# Mutating a nanobody against a PF11148 family protein from Peptoniphilus

Target sequence: MITKRSVRFRLKDETAKVFSVTFDNPKEDIKQADIAAFNSFVMENDIFRPYGAKVASLVGAELVTVTRTDIK

Starting nanobody, numbered sequentially like the target: QVQLVESGGGLVQAGGSLRLSCTASGYTPNPEITAWYRQAPGKERELVAAINKDDKTKYADSVKGRFTISRDNTKNTVSLQMDSLKPEDTAVYYCNAIVRNLRTEDFHGFWGQGTQVTVSS

Predicted starting complex, target first:
Amino acid sequence: MITKRSVRFRLKDETAKVFSVTFDNPKEDIKQADIAAFNSFVMENDIFRPYGAKVASLVGAELVTVTRTDIK
Amino acid sequence: QVQLVESGGGLVQAGGSLRLSCTASGYTPNPEITAWYRQAPGKERELVAAINKDDKTKYADSVKGRFTISRDNTKNTVSLQMDSLKPEDTAVYYCNAIVRNLRTEDFHGFWGQGTQVTVSS
Repeated sequence: MITKRSVRFRLKDETAKVFSVTFDNPKEDIKQADIAAFNSFVMENDIFRPYGAKVASLVGAELVTVTRTDIK
Repeated sequence: QVQLVESGGGLVQAGGSLRLSCTASGYTPNPEITAWYRQAPGKERELVAAINKDDKTKYADSVKGRFTISRDNTKNTVSLQMDSLKPEDTAVYYCNAIVRNLRTEDFHGFWGQGTQVTVSS
């Protein structure tokens, strides 16, 4: 049974630093349009500079799920 | 868990004002960025305003001079003061925030659920 869902976006800034932003409890039906919307958000906000440089690209996105099962 | 809660939406006549608030529940350090987006029916979501941890701001051209984004760290709240409202400002307004996670991940992002703003002529 799935007990936790999150989406992890990997980003690269203009100095090639790679970092992640993770959102918990994404909507059930993540699509390429949702990934593009997040990319536009971080690219449009040129004042988002966590390491001093602008975000240059979205490297990847992954759905992370955690499943727990009781052991009898 | 941290959640963002929007409030302050509603129905207002053209020329009127509303103040939206985006409040973080739970413990959140000063976000790297907080932004307001809006989405009208049949249109794509658009950036309205953003404020970073150093109080630098950005506004969409369509709202510049009419909307003001501000932060109150004592209440963990980012507000959007919307003056001189027009019917074309009618939309669902969403706040988003990205915070540095010092324990397990570089950053953690949060979505609000949205609040309806309707401007009647």

All structures and binding effects described here come from computation, and none has been observed experimentally.

## Glycine in place of Glu105, leucine in place of Phe107

If we introduce both mutations into the binder's CDR3 loop, should we expect improvement? Yes, better binding is predicted, and this becomes the best design so far.

Leu107 keeps phenylalanine's packing against the target's Phe19, Val21 and Pro50 and its backbone hydrogen bond to Thr22, but gives up Tyr51 and the bond to Ser20. Gly105 grazes the target's Tyr51, where glutamate had no steady contact. A smaller hydrophobic side chain seems sufficient at 107, though the contacts do not explain the gain.

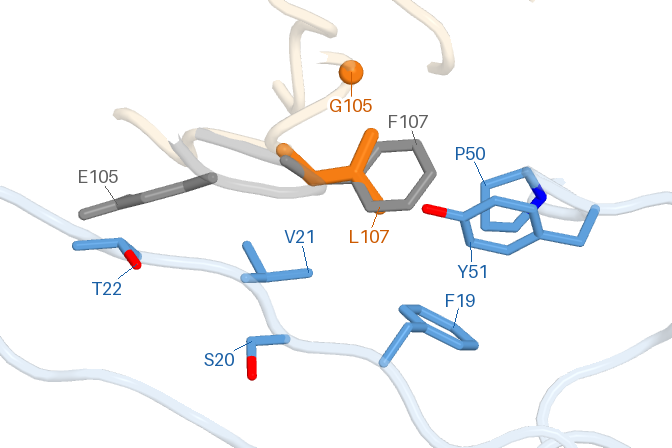
Leucine in place of Phe107 and glycine in place of Glu105 near the target's Phe19, Val21, Pro50 and Tyr51, with old side chains gray, new ones orange and target residues blue. Only one of the repeated predictions is pictured each time, with dashes for its possible hydrogen bonds; the text goes by what most predictions agree on, which may be fewer bonds.

## Leucine in place of Ile33, aspartate in place of Lys56

Does predicted binding go down after these mutations? No, it goes up, and both are carried forward.

In CDR1, Leu33 retains isoleucine's contacts with the target's Asn45, Ile47 and Phe48 and also reaches Phe41. In CDR2, Lys56 only brushed the target's Ile47, whereas Asp56 packs against it and forms a salt bridge with Arg49. Fuller hydrophobic packing, complementary charge or both could be responsible.

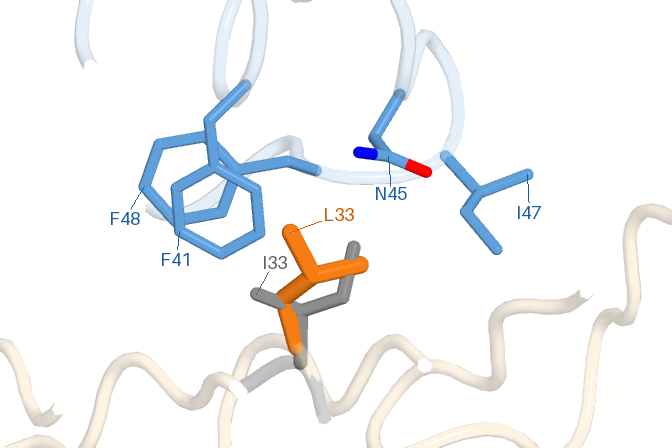
Leucine in place of Ile33, with the target's Phe41, Asn45, Ile47 and Phe48.

## Tryptophan in place of Leu33, glycine in place of Lys58

Is this mutant predicted to bind more tightly than the best design so far? No, it is expected to be weaker.

Trp33 reaches the target's Phe38 and Val42 but loses Asn45. Glycine at CDR2 position 58 forfeits lysine's salt bridge to the target's Asp46 and hydrogen bond to the Glu44 backbone. The binder shifts, and its framework Tyr37 leaves the target's Phe41 and Glu44. New contacts elsewhere apparently do not compensate.

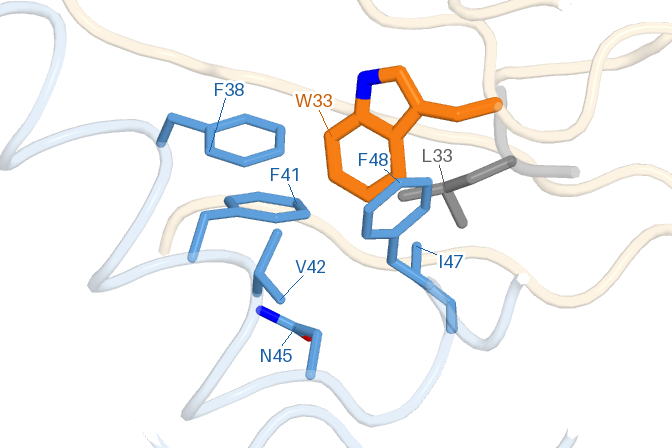
Tryptophan in place of Leu33, with the target's Phe38, Phe41, Val42, Asn45, Ile47 and Phe48.

## Glycine in place of Ala35, isoleucine in place of Thr57

Would this mutant be expected to bind more weakly or more strongly than the best design so far? More weakly, the prediction says.

Both positions make only glancing contact before and after, 35 near the target's Phe41 and 57 near Ile47. The harm may be indirect, since the binder's Tyr37 loses its hydrogen bond to the target's Glu44, and Lys58 its salt bridge to Asp46.

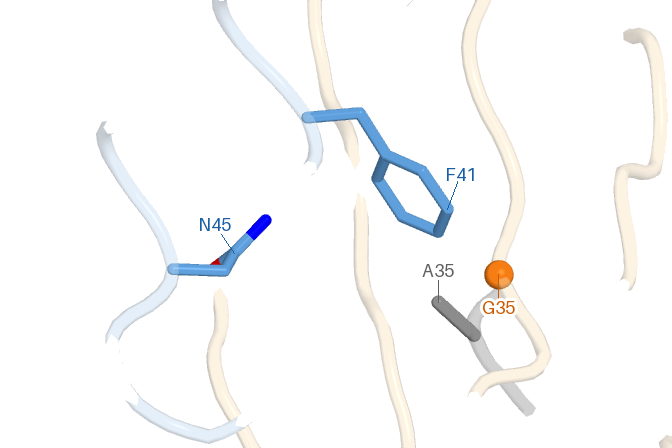
Glycine in place of Ala35, with the target's Phe41 and Asn45.

## Aspartate in place of Ala50, proline in place of Ile51

Should we expect these CDR2 mutations to improve the binder? No, expect a large decline.

The original residues lightly touch the target's Ile47, and the mutant cannot be placed on the target with confidence. Burying a charge is costly and proline can disrupt a strand, so either might be to blame.

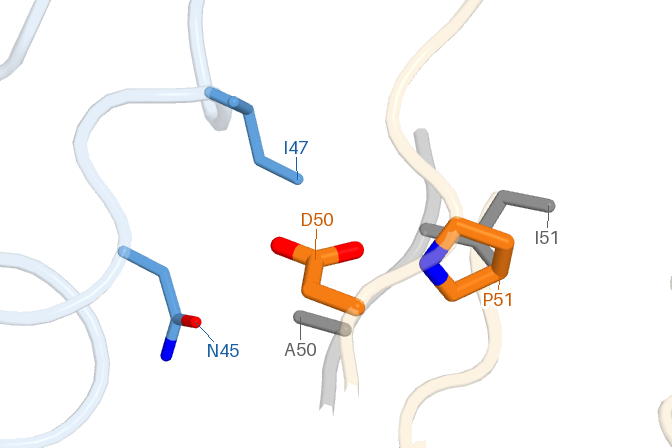
Aspartate in place of Ala50 and proline in place of Ile51, laid onto the earlier pose beside the target's Asn45 and Ile47.

## Alanine in place of Gly109

Does predicted binding fall after this CDR3 mutation? No, it rises, and the mutant becomes the best design so far.

Position 109 keeps its backbone hydrogen bond to the target's Thr22. The binder's neighboring His108 now packs against Thr22 and hydrogen-bonds to Asp24, and Tyr37 gains packing on the target's Glu44, although Ile98 loses Val21. Alanine is less flexible than glycine and may steady the loop along the target's strand.

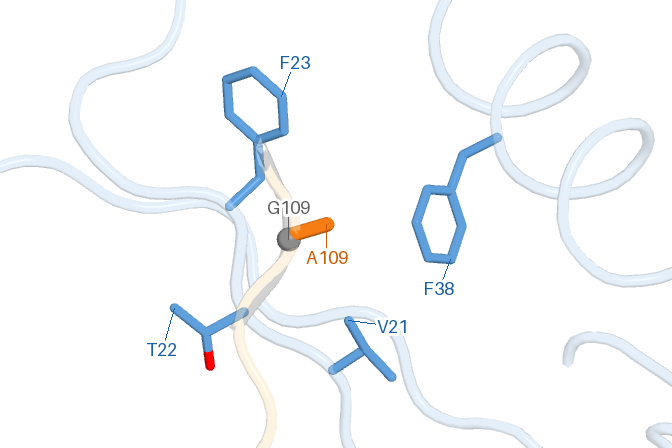
Alanine in place of Gly109, with the target's Val21, Thr22, Phe23 and Phe38.

## Glycine in place of Pro29

Is this mutant predicted to bind more tightly than the best design so far? No, computed binding is essentially unchanged, and proline stays.

Neither residue makes lasting contact with the target from this CDR1 position, which probably explains the indifference.

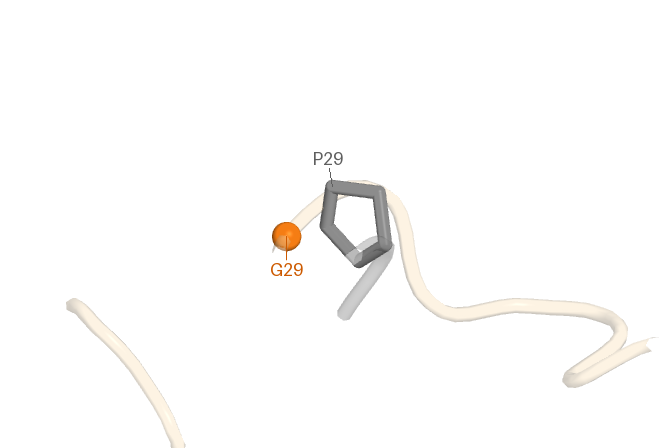
Glycine in place of Pro29, with no target residue close enough to draw.

## Isoleucine in place of Asn30, alanine in place of Thr57

Would these mutations weaken or strengthen predicted binding? Probably neither, and they are set aside.

CDR1 position 30 stays off the target, and alanine skims the target's Ile47 as threonine does. The binder's Tyr37 loses its packing against the target's Glu44 without evident cost.

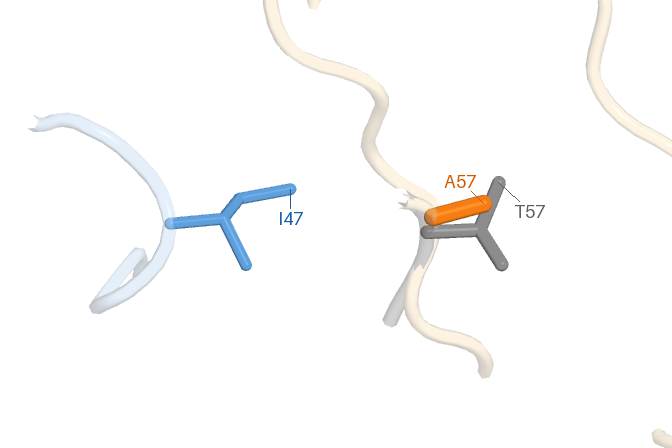
Alanine in place of Thr57, beside the target's Ile47.

## Glycine in place of Pro29, aspartate in place of Asn101

If we introduce this pair, should we expect improvement? No, expect no meaningful change.

Neither position engages the target before or after, so the new charge in CDR3 has no steady partner there.

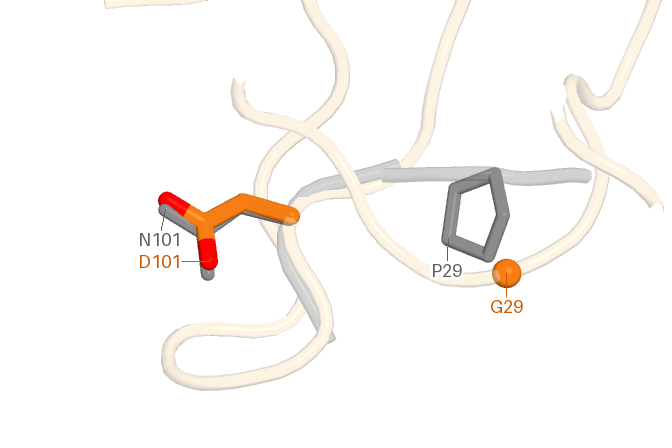
Glycine in place of Pro29 and aspartate in place of Asn101, with no target residue nearby.

## Serine in place of Thr28, aspartate in place of Asn101

Does predicted binding drop with these mutations? No, it stays level.

Serine removes a methyl group from a CDR1 position with no stable target contact, and position 101 again stays clear of the interface.

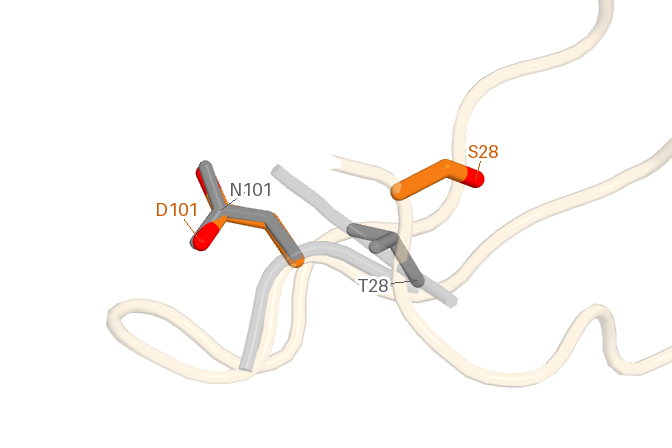
Serine in place of Thr28 and aspartate in place of Asn101, with no target residue nearby.

## Alanine in place of Thr57

Is this single mutant expected to bind more tightly than the best design so far? No, about equally.

Both side chains just graze the target's Ile47, suggesting that threonine's hydroxyl contributes little.

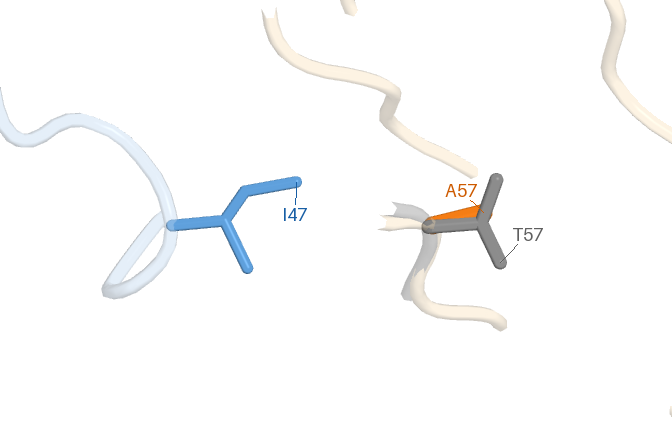
Alanine in place of Thr57, with the target's Ile47.

## Methionine in place of Thr57, phenylalanine in place of Ile98

Is this mutant predicted to bind more weakly or more strongly? Much more weakly, most likely.

Met57 remains marginal to the target's Ile47. In CDR3, Ile98 packs against the target's Phe41 and Phe48; phenylalanine keeps Phe48 but trades Phe41 for Val21 and Phe38. The binder's Glu32 also loses the target's Phe48, and Trp111 loses Phe38. The ring may crowd this aromatic patch, though methionine could share the blame.

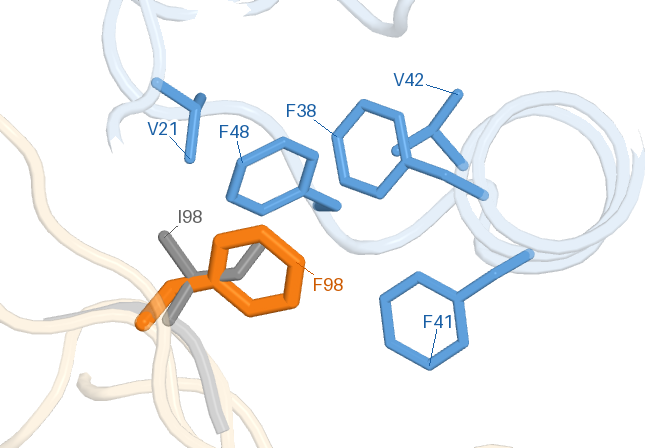
Phenylalanine in place of Ile98, among the target's Val21, Phe38, Phe41, Val42 and Phe48.

## Proline in place of Gly105, glycine in place of Leu107

Should we expect these mutations to help? No, a steep decline is predicted.

Pro105 packs more firmly against the target's Tyr51. Gly107 hydrogen-bonds to the target's Ser20 and Thr22 backbone but abandons Phe19, Val21 and Pro50. The binder's Arg100 and His108 also lose their hydrogen bonds to the target. Backbone pairing seems a poor substitute for hydrophobic packing, although proline may also distort the loop.

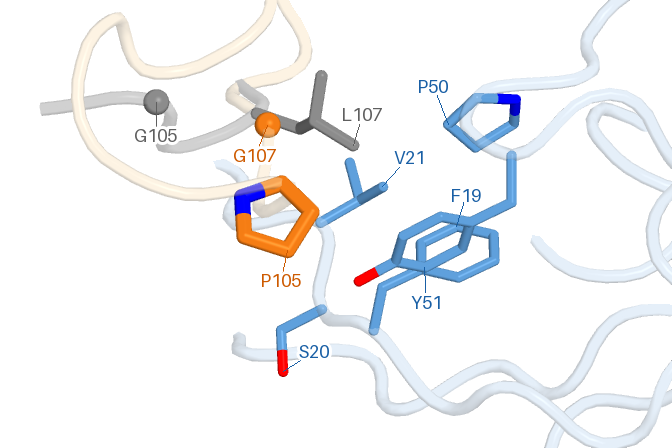
Glycine in place of Leu107 and proline in place of Gly105, with the target's Phe19, Ser20, Val21, Pro50 and Tyr51.

## Serine in place of Thr28, alanine in place of Thr57

Does predicted binding go down with this combination? No, it holds steady.

Position 28 remains away from the target and 57 still only brushes the target's Ile47, so trimming them removes little.

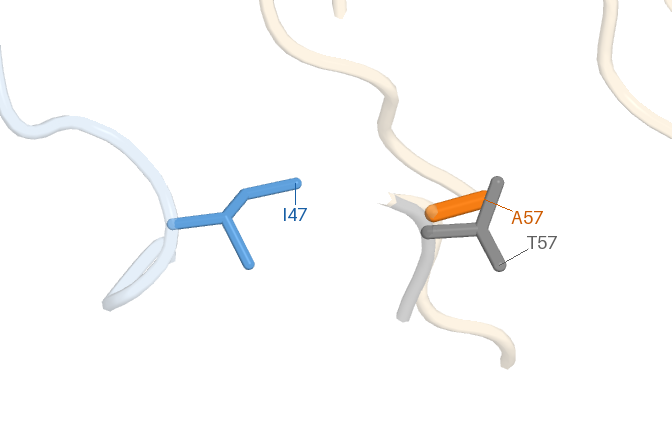
Alanine in place of Thr57, next to the target's Ile47.

## Threonine in place of Ile98, lysine in place of Arg100

Is this CDR3 mutant predicted to bind more tightly than the best design so far? No, far more weakly.

The smaller, more polar Thr98 keeps the target's Phe48 but loses Phe41. Lys100 preserves arginine's hydrogen bond to the target's Pro50 backbone and packs against Pro50 and Tyr51, but no longer hydrogen-bonds to Tyr51. The binder shifts, pulling its Tyr37 off the target's Phe41. Even conservative-looking mutations may upset a close fit.

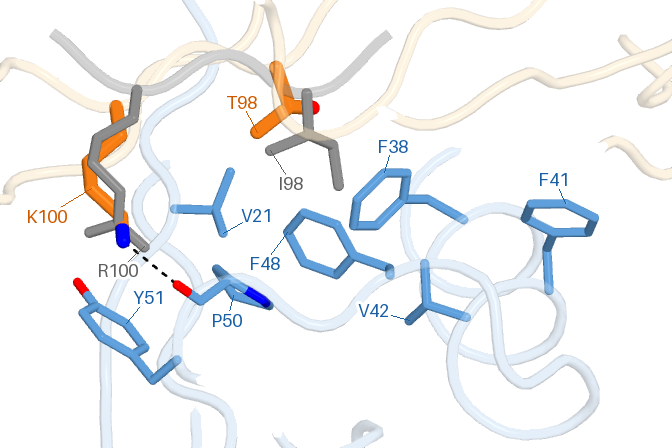
Threonine in place of Ile98 and lysine in place of Arg100, with the target's Phe41, Phe48, Pro50 and Tyr51.

## Alanine in place of Glu32, aspartate in place of Ile98

Would this mutant be expected to bind more weakly or more strongly? Far more weakly, by prediction, and no reliable binding arrangement emerges.

Alanine shortens a CDR1 side chain that lay against the target's Phe48 and Pro50. Aspartate puts a charge where isoleucine met the target's Phe41 and Phe48, plausibly a poor match for those rings.

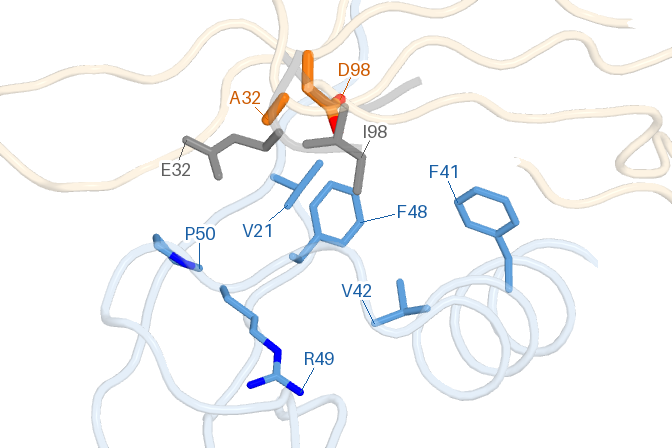
Aspartate in place of Ile98 and alanine in place of Glu32, with the target's Phe41, Phe48 and Pro50.

## Phenylalanine in place of Glu32, tryptophan in place of Arg100

If we introduce two aromatic side chains here, should we expect improvement? No, expect a large decline.

Phe32 keeps the target's Pro50 but loses Phe48. Trp100 scarcely reaches the target's Tyr51 and makes neither of arginine's hydrogen bonds. This loop of the target may suit long, flexible polar side chains better than rigid rings.

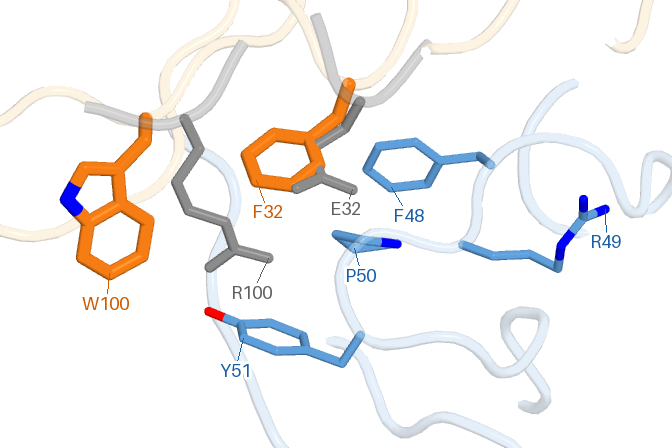
Phenylalanine in place of Glu32 and tryptophan in place of Arg100, with the target's Phe48, Arg49, Pro50 and Tyr51.

## Serine in place of Leu33, leucine in place of Ala35

Does predicted binding fall after these mutations? Yes, sharply.

Ser33 retains only faint contact with the target's Ile47 and Phe48, while Leu35 now packs against Phe41 and Ile47. The binder shifts, and its Tyr37 loses the target's Glu44. Bulk at 35 apparently cannot replace bulk at 33.

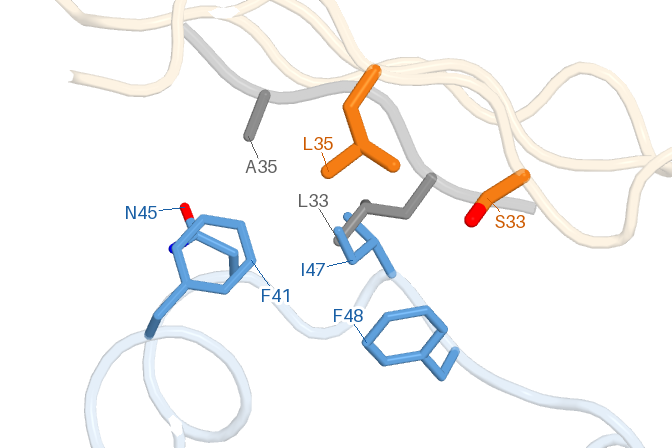
Serine in place of Leu33 and leucine in place of Ala35, with the target's Phe41, Asn45, Ile47 and Phe48.

## Serine in place of Thr28

Is this single mutant predicted to bind more tightly than the best design so far? No, modelled binding is essentially unchanged.

Neither side chain makes steady contact with the target, consistent with both earlier pairings.

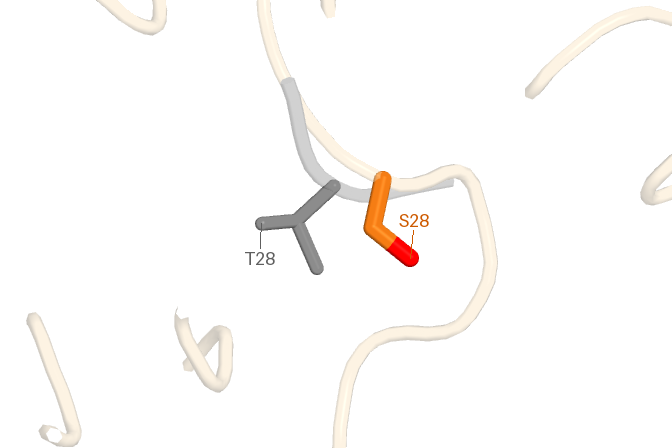
Serine in place of Thr28, with no target residue close enough to draw.

## What this target wants from a binder

The best design overall carries Leu33, Asp56, Gly105, Leu107 and Ala109. Its modelled interface is confident, and it is predicted to bind far better than the starting nanobody.

Final sequence: QVQLVESGGGLVQAGGSLRLSCTASGYTPNPELTAWYRQAPGKERELVAAINKDDDTKYADSVKGRFTISRDNTKNTVSLQMDSLKPEDTAVYYCNAIVRNLRTGDLHAFWGQGTQVTVSS

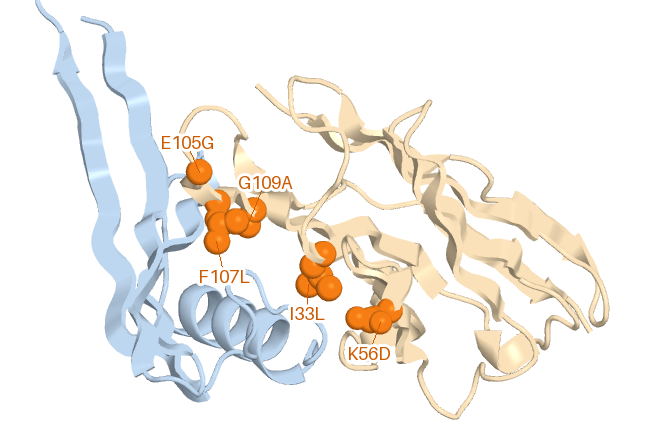
The final complex, with the target pale blue, the binder pale orange and side chains that differ from the start as orange spheres.

The predictions favor medium-sized aliphatic side chains at the center: binder Leu33 and Ile98 against the target's Phe41 and Phe48, and Leu107 against Phe19, Val21 and Pro50. Framework aromatics help, with Tyr37 on the target's Phe41, Glu44 and Asn45, and Trp111 on Phe23, Phe38 and Phe41.

Around this core, they favor matched polar partners: binder Asp56 with the target's Arg49, Lys58 with Asp46, and Arg100 with Pro50 and Tyr51. Glu32 lies along the target's Phe48 and Pro50, while CDR3 pairs with the Thr22 backbone, preferring alanine to glycine at 109.

Binder positions 28, 29, 30 and 101 tolerate the mutations tried, as does 57 with alanine. The predictions discourage large rings or small polar residues at 33 and 98, glycine at 58 or 107, replacing Glu32 or Arg100, and aspartate at 50 with proline at 51. These warnings all come from double mutants, so each position's share remains an inference.